# Mutations in a minibinder against a DUF2834 domain-containing protein

The surface covered by the binder is largely helical and nonpolar, with aromatic side chains, stretches of alanine and glycine, and scattered polar and charged groups. It belongs to a DUF2834 domain-containing protein from Actinomycetota. The 63-residue minibinder lies against it with two helices joined by a loop.

Target sequence: MTQTISSHARKRRRTLWVMTVVGFFVPTAMFGKFFKDNGFGKDSWKKFGEQAAGNLPAAAILADAGLTANAFITWAAWDAHQNKIRGWWVVYPATFGVGICFGAPLYLLMREYKLGDAAFLPREAG

Starting binder: SKKEIKETLKINIKMAKQNLEILKEGIEEDKEDDPDVDEEVAEFAIKVMEGYIDFLEAMEAKV

Folding the sequences together gives this model.
């Protein structure tokens, strides 16, 4: 790699790395604590689902996250095909196995390393 | 209400199923152009998505 990256690209990479790391560890720690306290079997997964849908506020947050994850992943799949971002399918387990807060910045990092500033060039800028 | 929760879960399930199909189609396209596609990782991604859909369906049935 011999390309010099801009200061804006460097800041974007740093920001996305922080978001990716936080997005992985926060939900993993919370899920980890839940399953440590309740076990790792099917009964614990059933209990998790009952709690997540157990009241309207919790269900609303779950719905917001789920709908957002699906919207993002739909865009990411099309974007990856168009921009030839290899390995894009790993975003599915990252998002639906860990959380949209991990999968989204992870994909944006992959995209950032492939495209850099080219993703932000307007057609009219010429 | 429980009716609102159930309807939101149904919408999530529909979108998740659409995304599973997009995932499967994209993997097949990648296999045609890239002999180095890691089929084990691709299979894992499909299984996680299928598990997510099953989880949502189980929640929707209980609401």
């Amino acid at each position: 790699m011999t390309q010099t990256i801009s200061s804006h690209a460097r800041k974007r990479r740093r920001t996305l790395w922080v978001m990716t790391v936080v997005g992985f560890f926060v939900p993993t720690a919370m899920f980890g604590k839940f399953f440590k306290d309740n076990g790792f079997g099917k009964d614990s997964w059933k209990k998790f689902g009952e709690q997540a849908a157990g009241n309207l506020p919790a269900a609303a947050i779950l719905a917001d996250a789920g709908l957002t994850a699906n919207a993002f992943i739909t865009w990411a799949a099309w974007d990856a095909h168009q921009n030839k971002i290899r390995g894009w399918w790993v975003v599915y387990p990252a998002t639906f196995g860990v959380g949209i807060c991990f999968g989204a910045p992870l994909y944006l990092l992959m995209r950032e390393y492939k495209l850099g500033d080219a993703a932000f060039l307007p057609r009219e800028a010429g | 209400s429980k009716k609102e929760i159930k309807e939101t879960l149904k919408i999530n399930i529909k979108m998740a199923k659409q995304n599973l199909e997009i995932l499967k189609e994209g993997i097949e396209e990648d296999k045609e152009d890239d002999p180095d596609v890691d089929e084990e990782v691709a299979e894992f991604a499909i299984k996680v998505m299928e598990g997510y859909i099953d989880f949502l369906e189980a929640m929707e049935a209980k609401v």

All structures and binding outcomes described here are predicted computationally, not measured. Every mutation is in the binder, and each mutant is compared with the parent, the best design up to that point.

## Helix 1 and the loop

Asn12Asp, in helix 1, greatly improves the modelled interface. Both side chains lie against target Gly66 and Leu67 and hydrogen-bond to the Leu67 backbone, so local contacts do not explain the gain. Nearby, binder Lys2, Ile5 and Thr8 pick up contacts with target Leu56, Ala60 and Leu67, respectively, while binder Asn19 and Leu23 lose some. The helix may be seated slightly differently. This mutant becomes the parent.

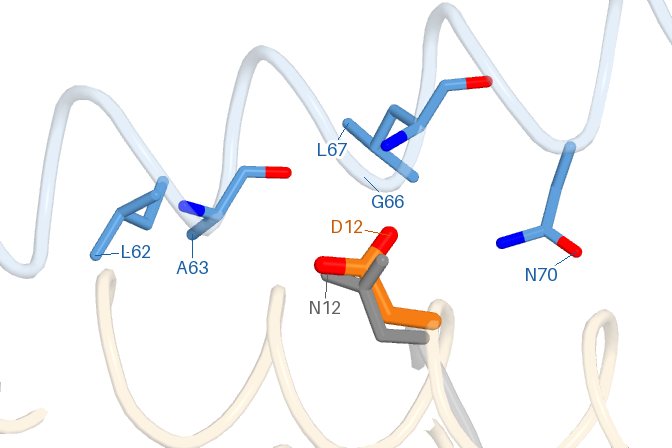
Asn12Asp near target Gly66, Leu67 and Asn70, with the old side chain in gray, the new one in orange and target residues in blue. In every panel, a dashed line is a polar contact in that particular model; some don't hold up in repeat predictions, and the text doesn't count them.

Ile5Val, early in helix 1, is predicted to be neutral. Valine keeps the contacts with target Ala59 and Ala60 and adds Leu56, suggesting that either branched side chain suits this nonpolar patch. Ile5 stays.

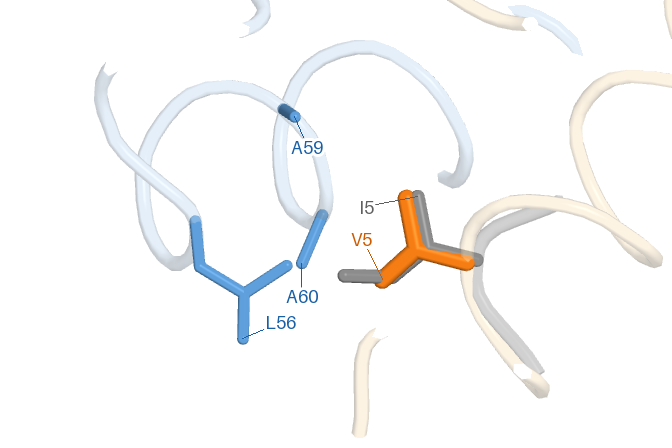
Ile5Val beside target Leu56, Ala59 and Ala60.

The calculation favors the loop mutation Pro35Phe. Proline has no consistent partner, whereas phenylalanine rests against Arg86 and Gly87 in a target loop, and neighboring binder Val37 now reaches target Trp89. An aromatic ring can cover both backbone and the flat end of an arginine, which may extend the interface here. Phe35 is carried forward.

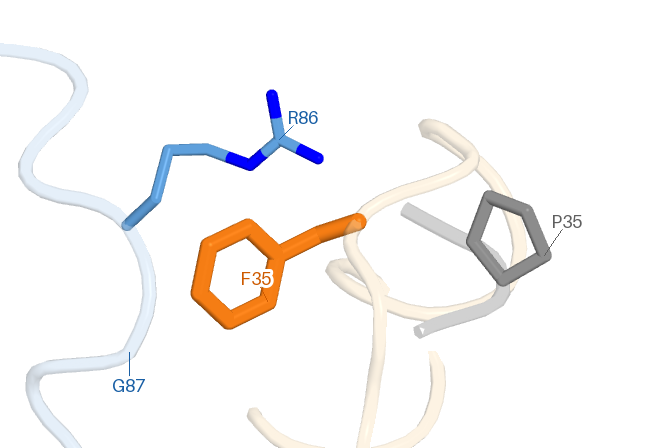
Pro35Phe with target Arg86 and Gly87, the old binder superimposed on the new pose.

## The faces of both helices

Ala16Ser/Val41Met is predicted to be beneficial. In helix 1, alanine only grazes target Asn70, while serine hydrogen-bonds to it through both side-chain and backbone interactions. In helix 2, methionine takes over valine's contact with target Trp89. The added polar pairing and the longer nonpolar chain are both plausible contributors, but their effects are not separated. Both enter the parent.

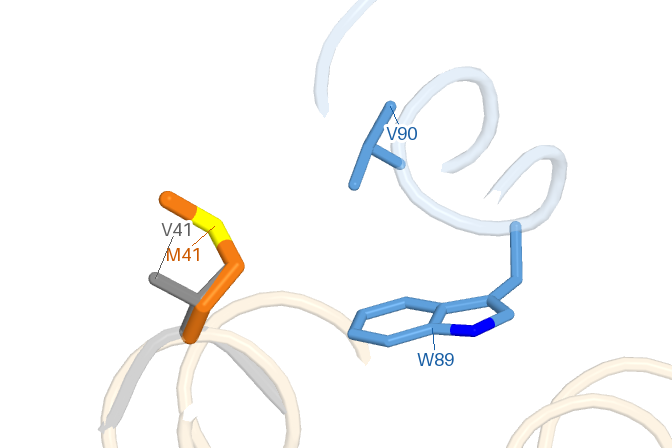
Val41Met beside target Trp89 and Val90.

Met15Leu/Phe55Gly leaves the modelled interface about level. Leucine in helix 1 meets target Asn70 as methionine does. In helix 2, glycine gives up the ring's packing against target Trp45, Phe48, Gly49 and Leu62, and binder Asp54 loses its salt bridge to target Lys42. Binder Tyr52 gains target Trp45, but it is unclear why the losses cost so little. Neither mutation is kept.

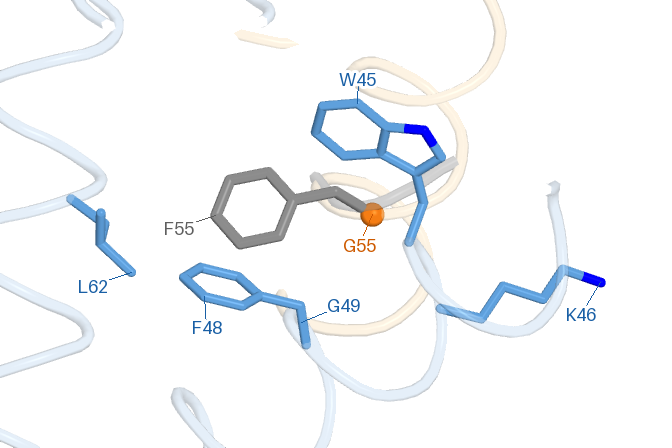
Phe55Gly among target Trp45, Lys46, Phe48, Gly49 and Leu62.

For Ile22Thr, in helix 1, the calculation shows no preference. Isoleucine leans on target Trp88, whereas threonine only skims Ala77, Trp88 and Tyr92, and binder Asn19 loses a hydrogen bond to target Tyr92. Close packing here seems dispensable. The parent is unchanged.

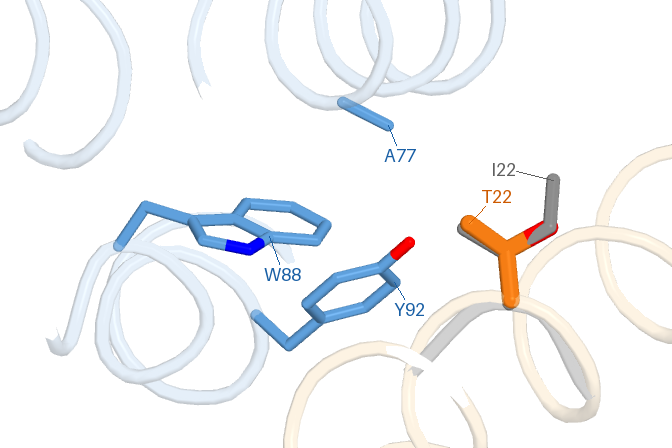
Ile22Thr near target Ala77, Trp88 and Tyr92.

Met15Leu alone is neutral in the prediction. Either side chain lies against target Asn70, so the contact apparently needs no sulfur. This also suggests that Met15Leu is not masking a large penalty from Phe55Gly in the double mutant. Met15 remains.

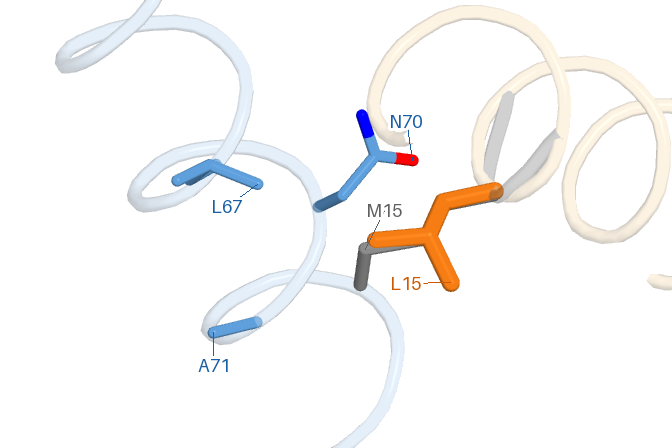
Met15Leu with target Leu67, Asn70 and Ala71.

## Helix 2

With Phe44Tyr, the modelled interface hardly changes. Both rings sit against target Pro93, a common pairing of aromatic and proline rings, and the added hydroxyl finds no target partner. Phe44 is retained.

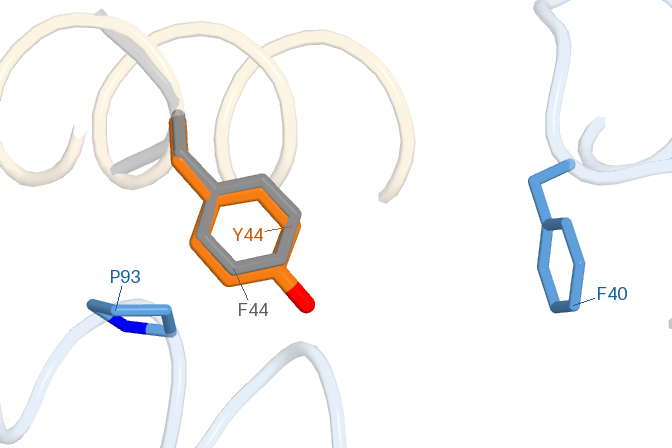
Phe44Tyr near target Phe40 and Pro93.

Gly51Val is neither favored nor disfavored by the calculation. Glycine scarcely reaches target Trp45, while valine contacts both Trp45 and Lys42. However, binder Asp54 loses packing with target Lys42, and binder Phe55 with target Leu62, so gains and losses may cancel. The mutation is not adopted.

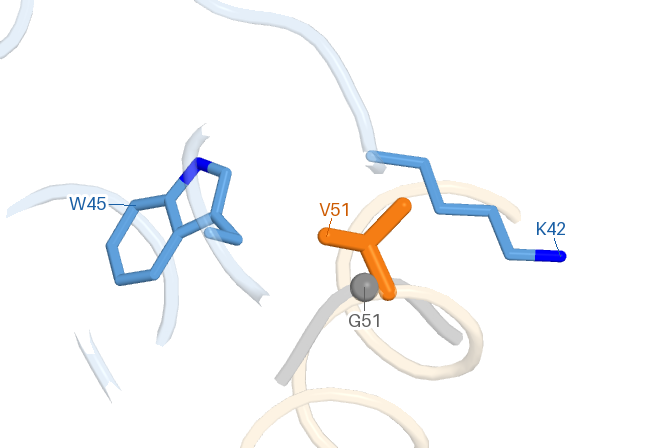
Gly51Val beside target Lys42 and Trp45.

Tyr52Phe has little predicted effect. Phenylalanine preserves the contact with target Phe96 and also reaches Trp45, which suggests that the hydroxyl is unnecessary. The parent keeps tyrosine.

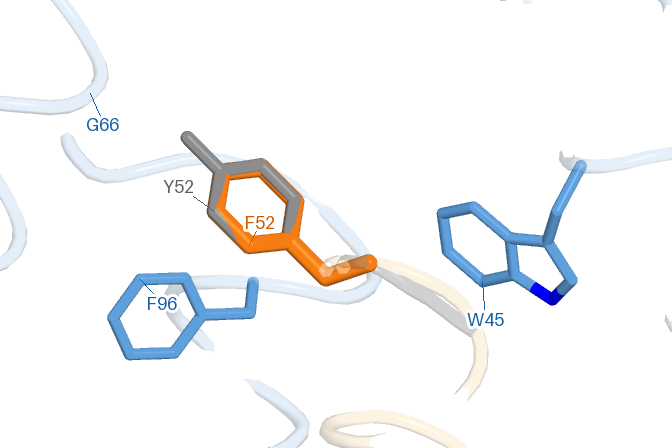
Tyr52Phe with target Trp45, Gly66 and Phe96.

With Tyr52Leu, the modelled interface deteriorates sharply. Leucine still touches target Phe96, but binder Asp54 loses its packing and salt bridge with target Lys42, and binder Asn19 loses target Ile73. Since phenylalanine is tolerated, the likely requirement is a broad, flat ring, which branched leucine cannot supply. Tyr52 stays.

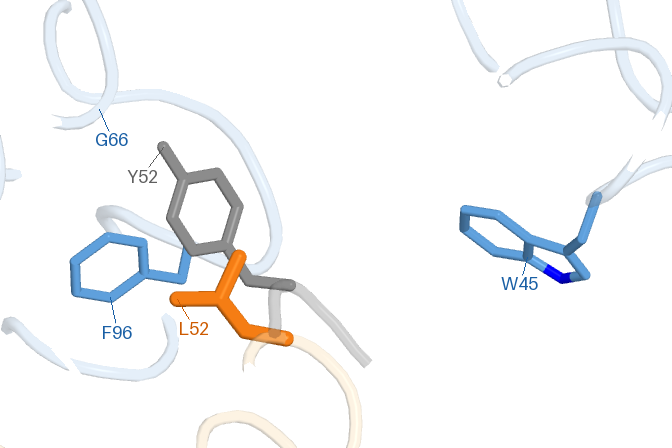
Tyr52Leu with target Trp45, Gly66 and Phe96.

## Around target Trp88 and Trp89

Ile22Val/Gly26Ala, both in helix 1, is computed to be neutral. Valine withdraws from target Trp88, while the new alanine methyl meets Trp88 and Trp89, which glycine only brushes. Binder Asn19 also loses packing and a hydrogen bond with target Tyr92. These changes may offset one another, and neither mutation is carried forward.

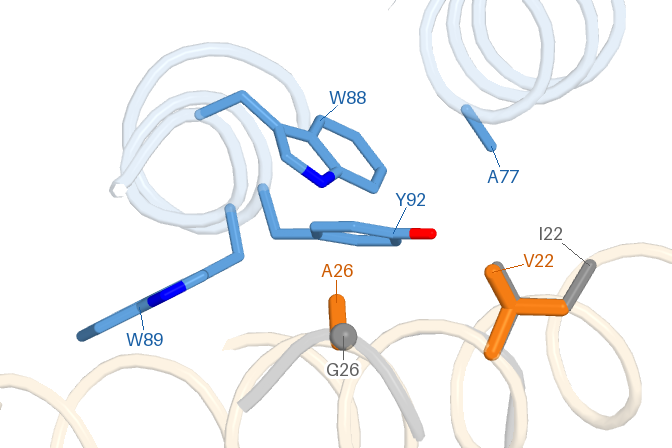
Ile22Val/Gly26Ala near target Ala77, Trp88, Trp89 and Tyr92.

Ile22Trp is disfavored by the calculation. The indole lies against target Thr74 in place of isoleucine's contact with Trp88. Smaller residues also give up that contact without penalty, so the bulk of tryptophan is the more likely problem. Ile22 is kept.

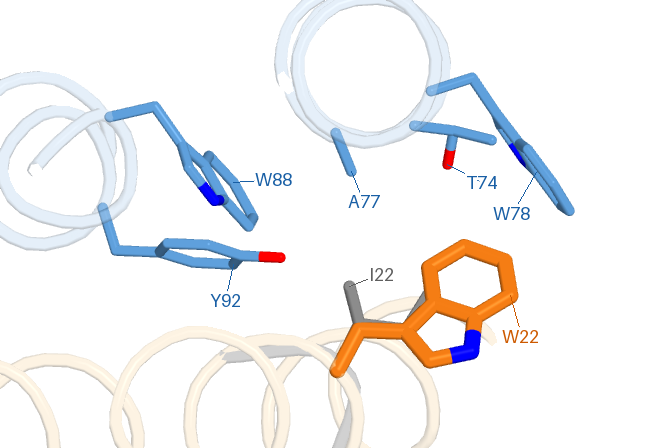
Ile22Trp among target Thr74, Ala77, Trp78, Trp88 and Tyr92.

Ala45Gly, in helix 2, is predicted to be strongly deleterious. Alanine fits against target Trp89 and Pro93, whereas glycine retains only a faint contact with Pro93. Removing the methyl probably leaves a gap between the two rings, and glycine may also destabilize the helix. Alanine remains in the parent.

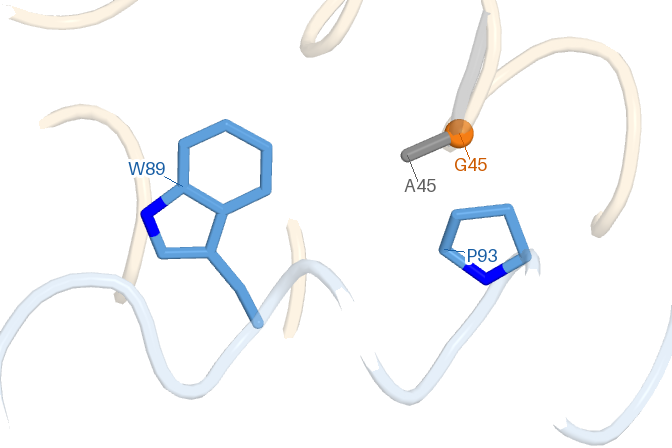
Ala45Gly beside target Trp89 and Pro93.

The modelled interface deteriorates when the loop carries Phe35Glu. The ring's contacts with target Arg86 and Gly87 disappear, as does that of binder Val37 with target Trp89. Glutamate could in principle pair with the arginine, but like the original proline it finds no stable partner. The site appears to reward packing over charge, and Phe35 stays.

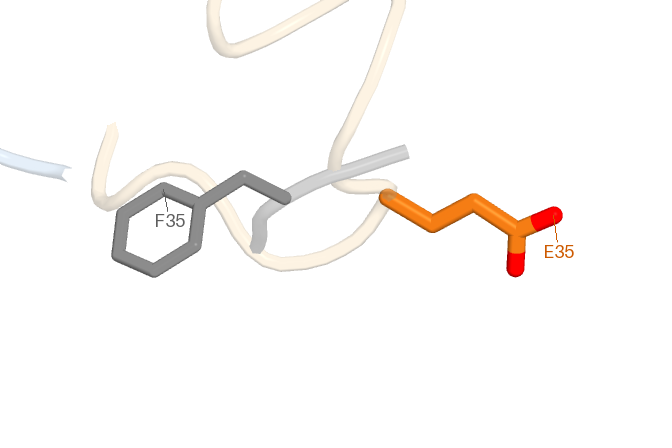
Phe35Glu, with the old binder superimposed on the new pose and no target residue close enough to be drawn.

## Target Asn70 and the binder's termini

The calculation disfavors Ser16Asn, in helix 1. Serine's hydrogen bonds to target Asn70 give way to a contact with Phe96, and binder Ile5, Asp12 and Asn19 lose packing with target Leu56, Leu67 and Ile73, respectively. The larger amide may fit poorly where a short hydroxyl side chain sits comfortably. Ser16 is retained.

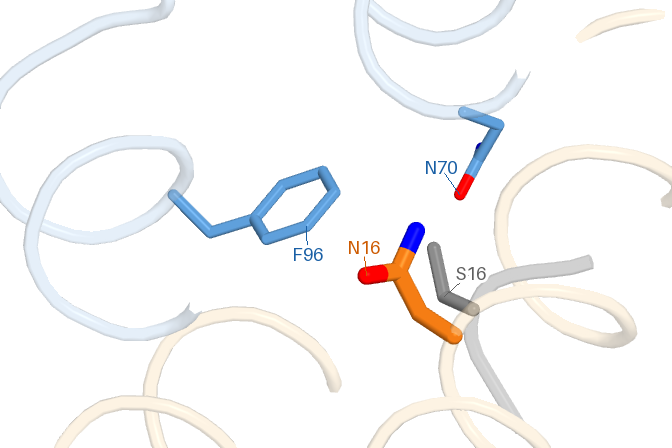
Ser16Asn with target Asn70 and Phe96.

Met59Gln, late in helix 2, is predicted to be deleterious. Methionine spans target Gly49, Ala52, Ala53, Ala59 and Leu62, of which glutamine keeps only Gly49 and Ala53. Binder Asp12 also trades its hydrogen bond to the target Leu67 backbone for one to Asn70. Although similar in length, the polar amide seems ill suited to this nonpolar patch. Methionine stays.

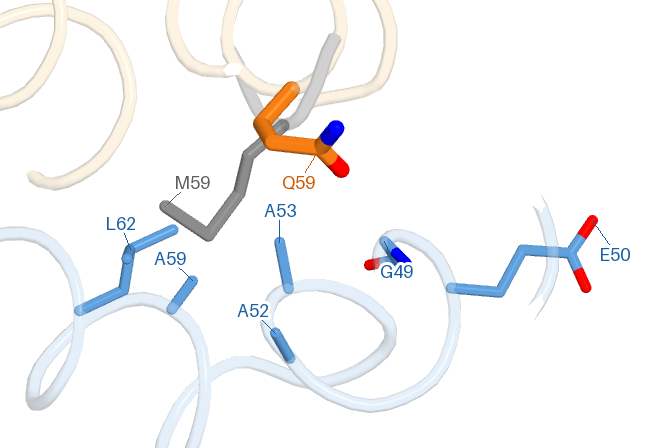
Met59Gln among target Gly49, Glu50, Ala52, Ala53, Ala59 and Leu62.

Lys2Met, at the start of helix 1, makes no appreciable difference to the modelled interface. Both residues touch target Leu56, presumably through their aliphatic portions, so the charge seems unimportant. The mutation is not kept.

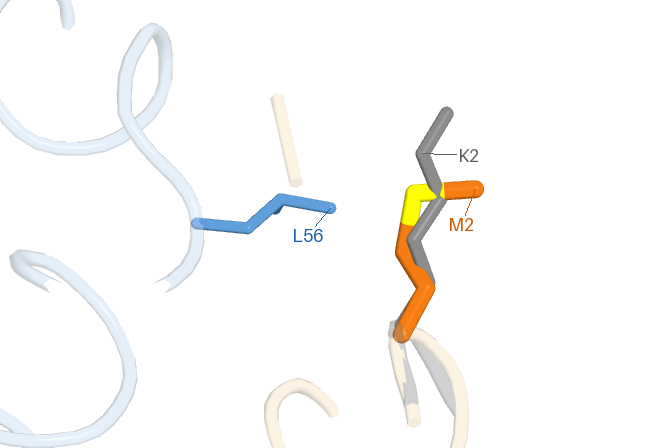
Lys2Met beside target Leu56.

## The interface as a whole

The best design is Asn12Asp/Ala16Ser/Pro35Phe/Val41Met. The calculation strongly favors it over the starting binder and models its interface with confidence.

Final binder: SKKEIKETLKIDIKMSKQNLEILKEGIEEDKEDDFDVDEEMAEFAIKVMEGYIDFLEAMEAKV

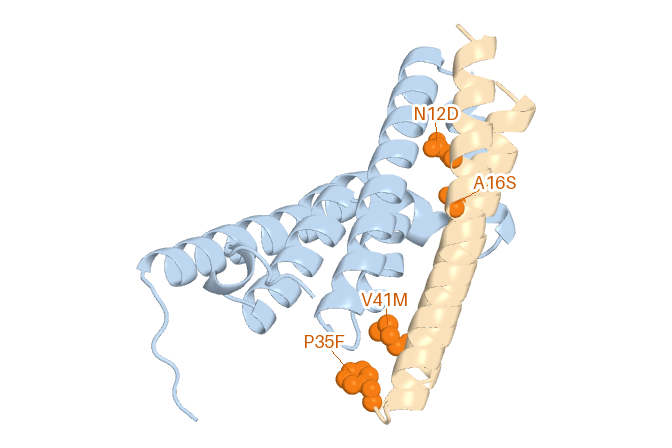
The final complex, with the target in pale blue, the binder in pale orange and the side chains that differ from the start as orange spheres.

The predictions favor a polar center on helix 1, with binder Asp12 against target Gly66 and Leu67 and a small hydrogen-bonding residue, Ser16, facing target Asn70. Binder Asn19, itself never mutated, extends this network to target Thr74 and Tyr92.

Around that center, they favor closely fitted nonpolar side chains: an aromatic ring at binder position 52 against target Phe96, alanine at 45 against target Trp89 and Pro93, methionine at 59 on the target's alanine-rich patch, and phenylalanine at 35 over target Arg86 and Gly87. Binder Met41, beside target Trp89, is supported only in combination with Ser16.

Binder positions 2, 5, 15, 44 and 51 tolerate the substitutions tried, as do 26 and 55 within double mutants, and 22 accepts smaller residues. The predictions argue most strongly against glycine at 45 and leucine at 52, and also against asparagine at 16, tryptophan at 22, glutamate at 35 and glutamine at 59.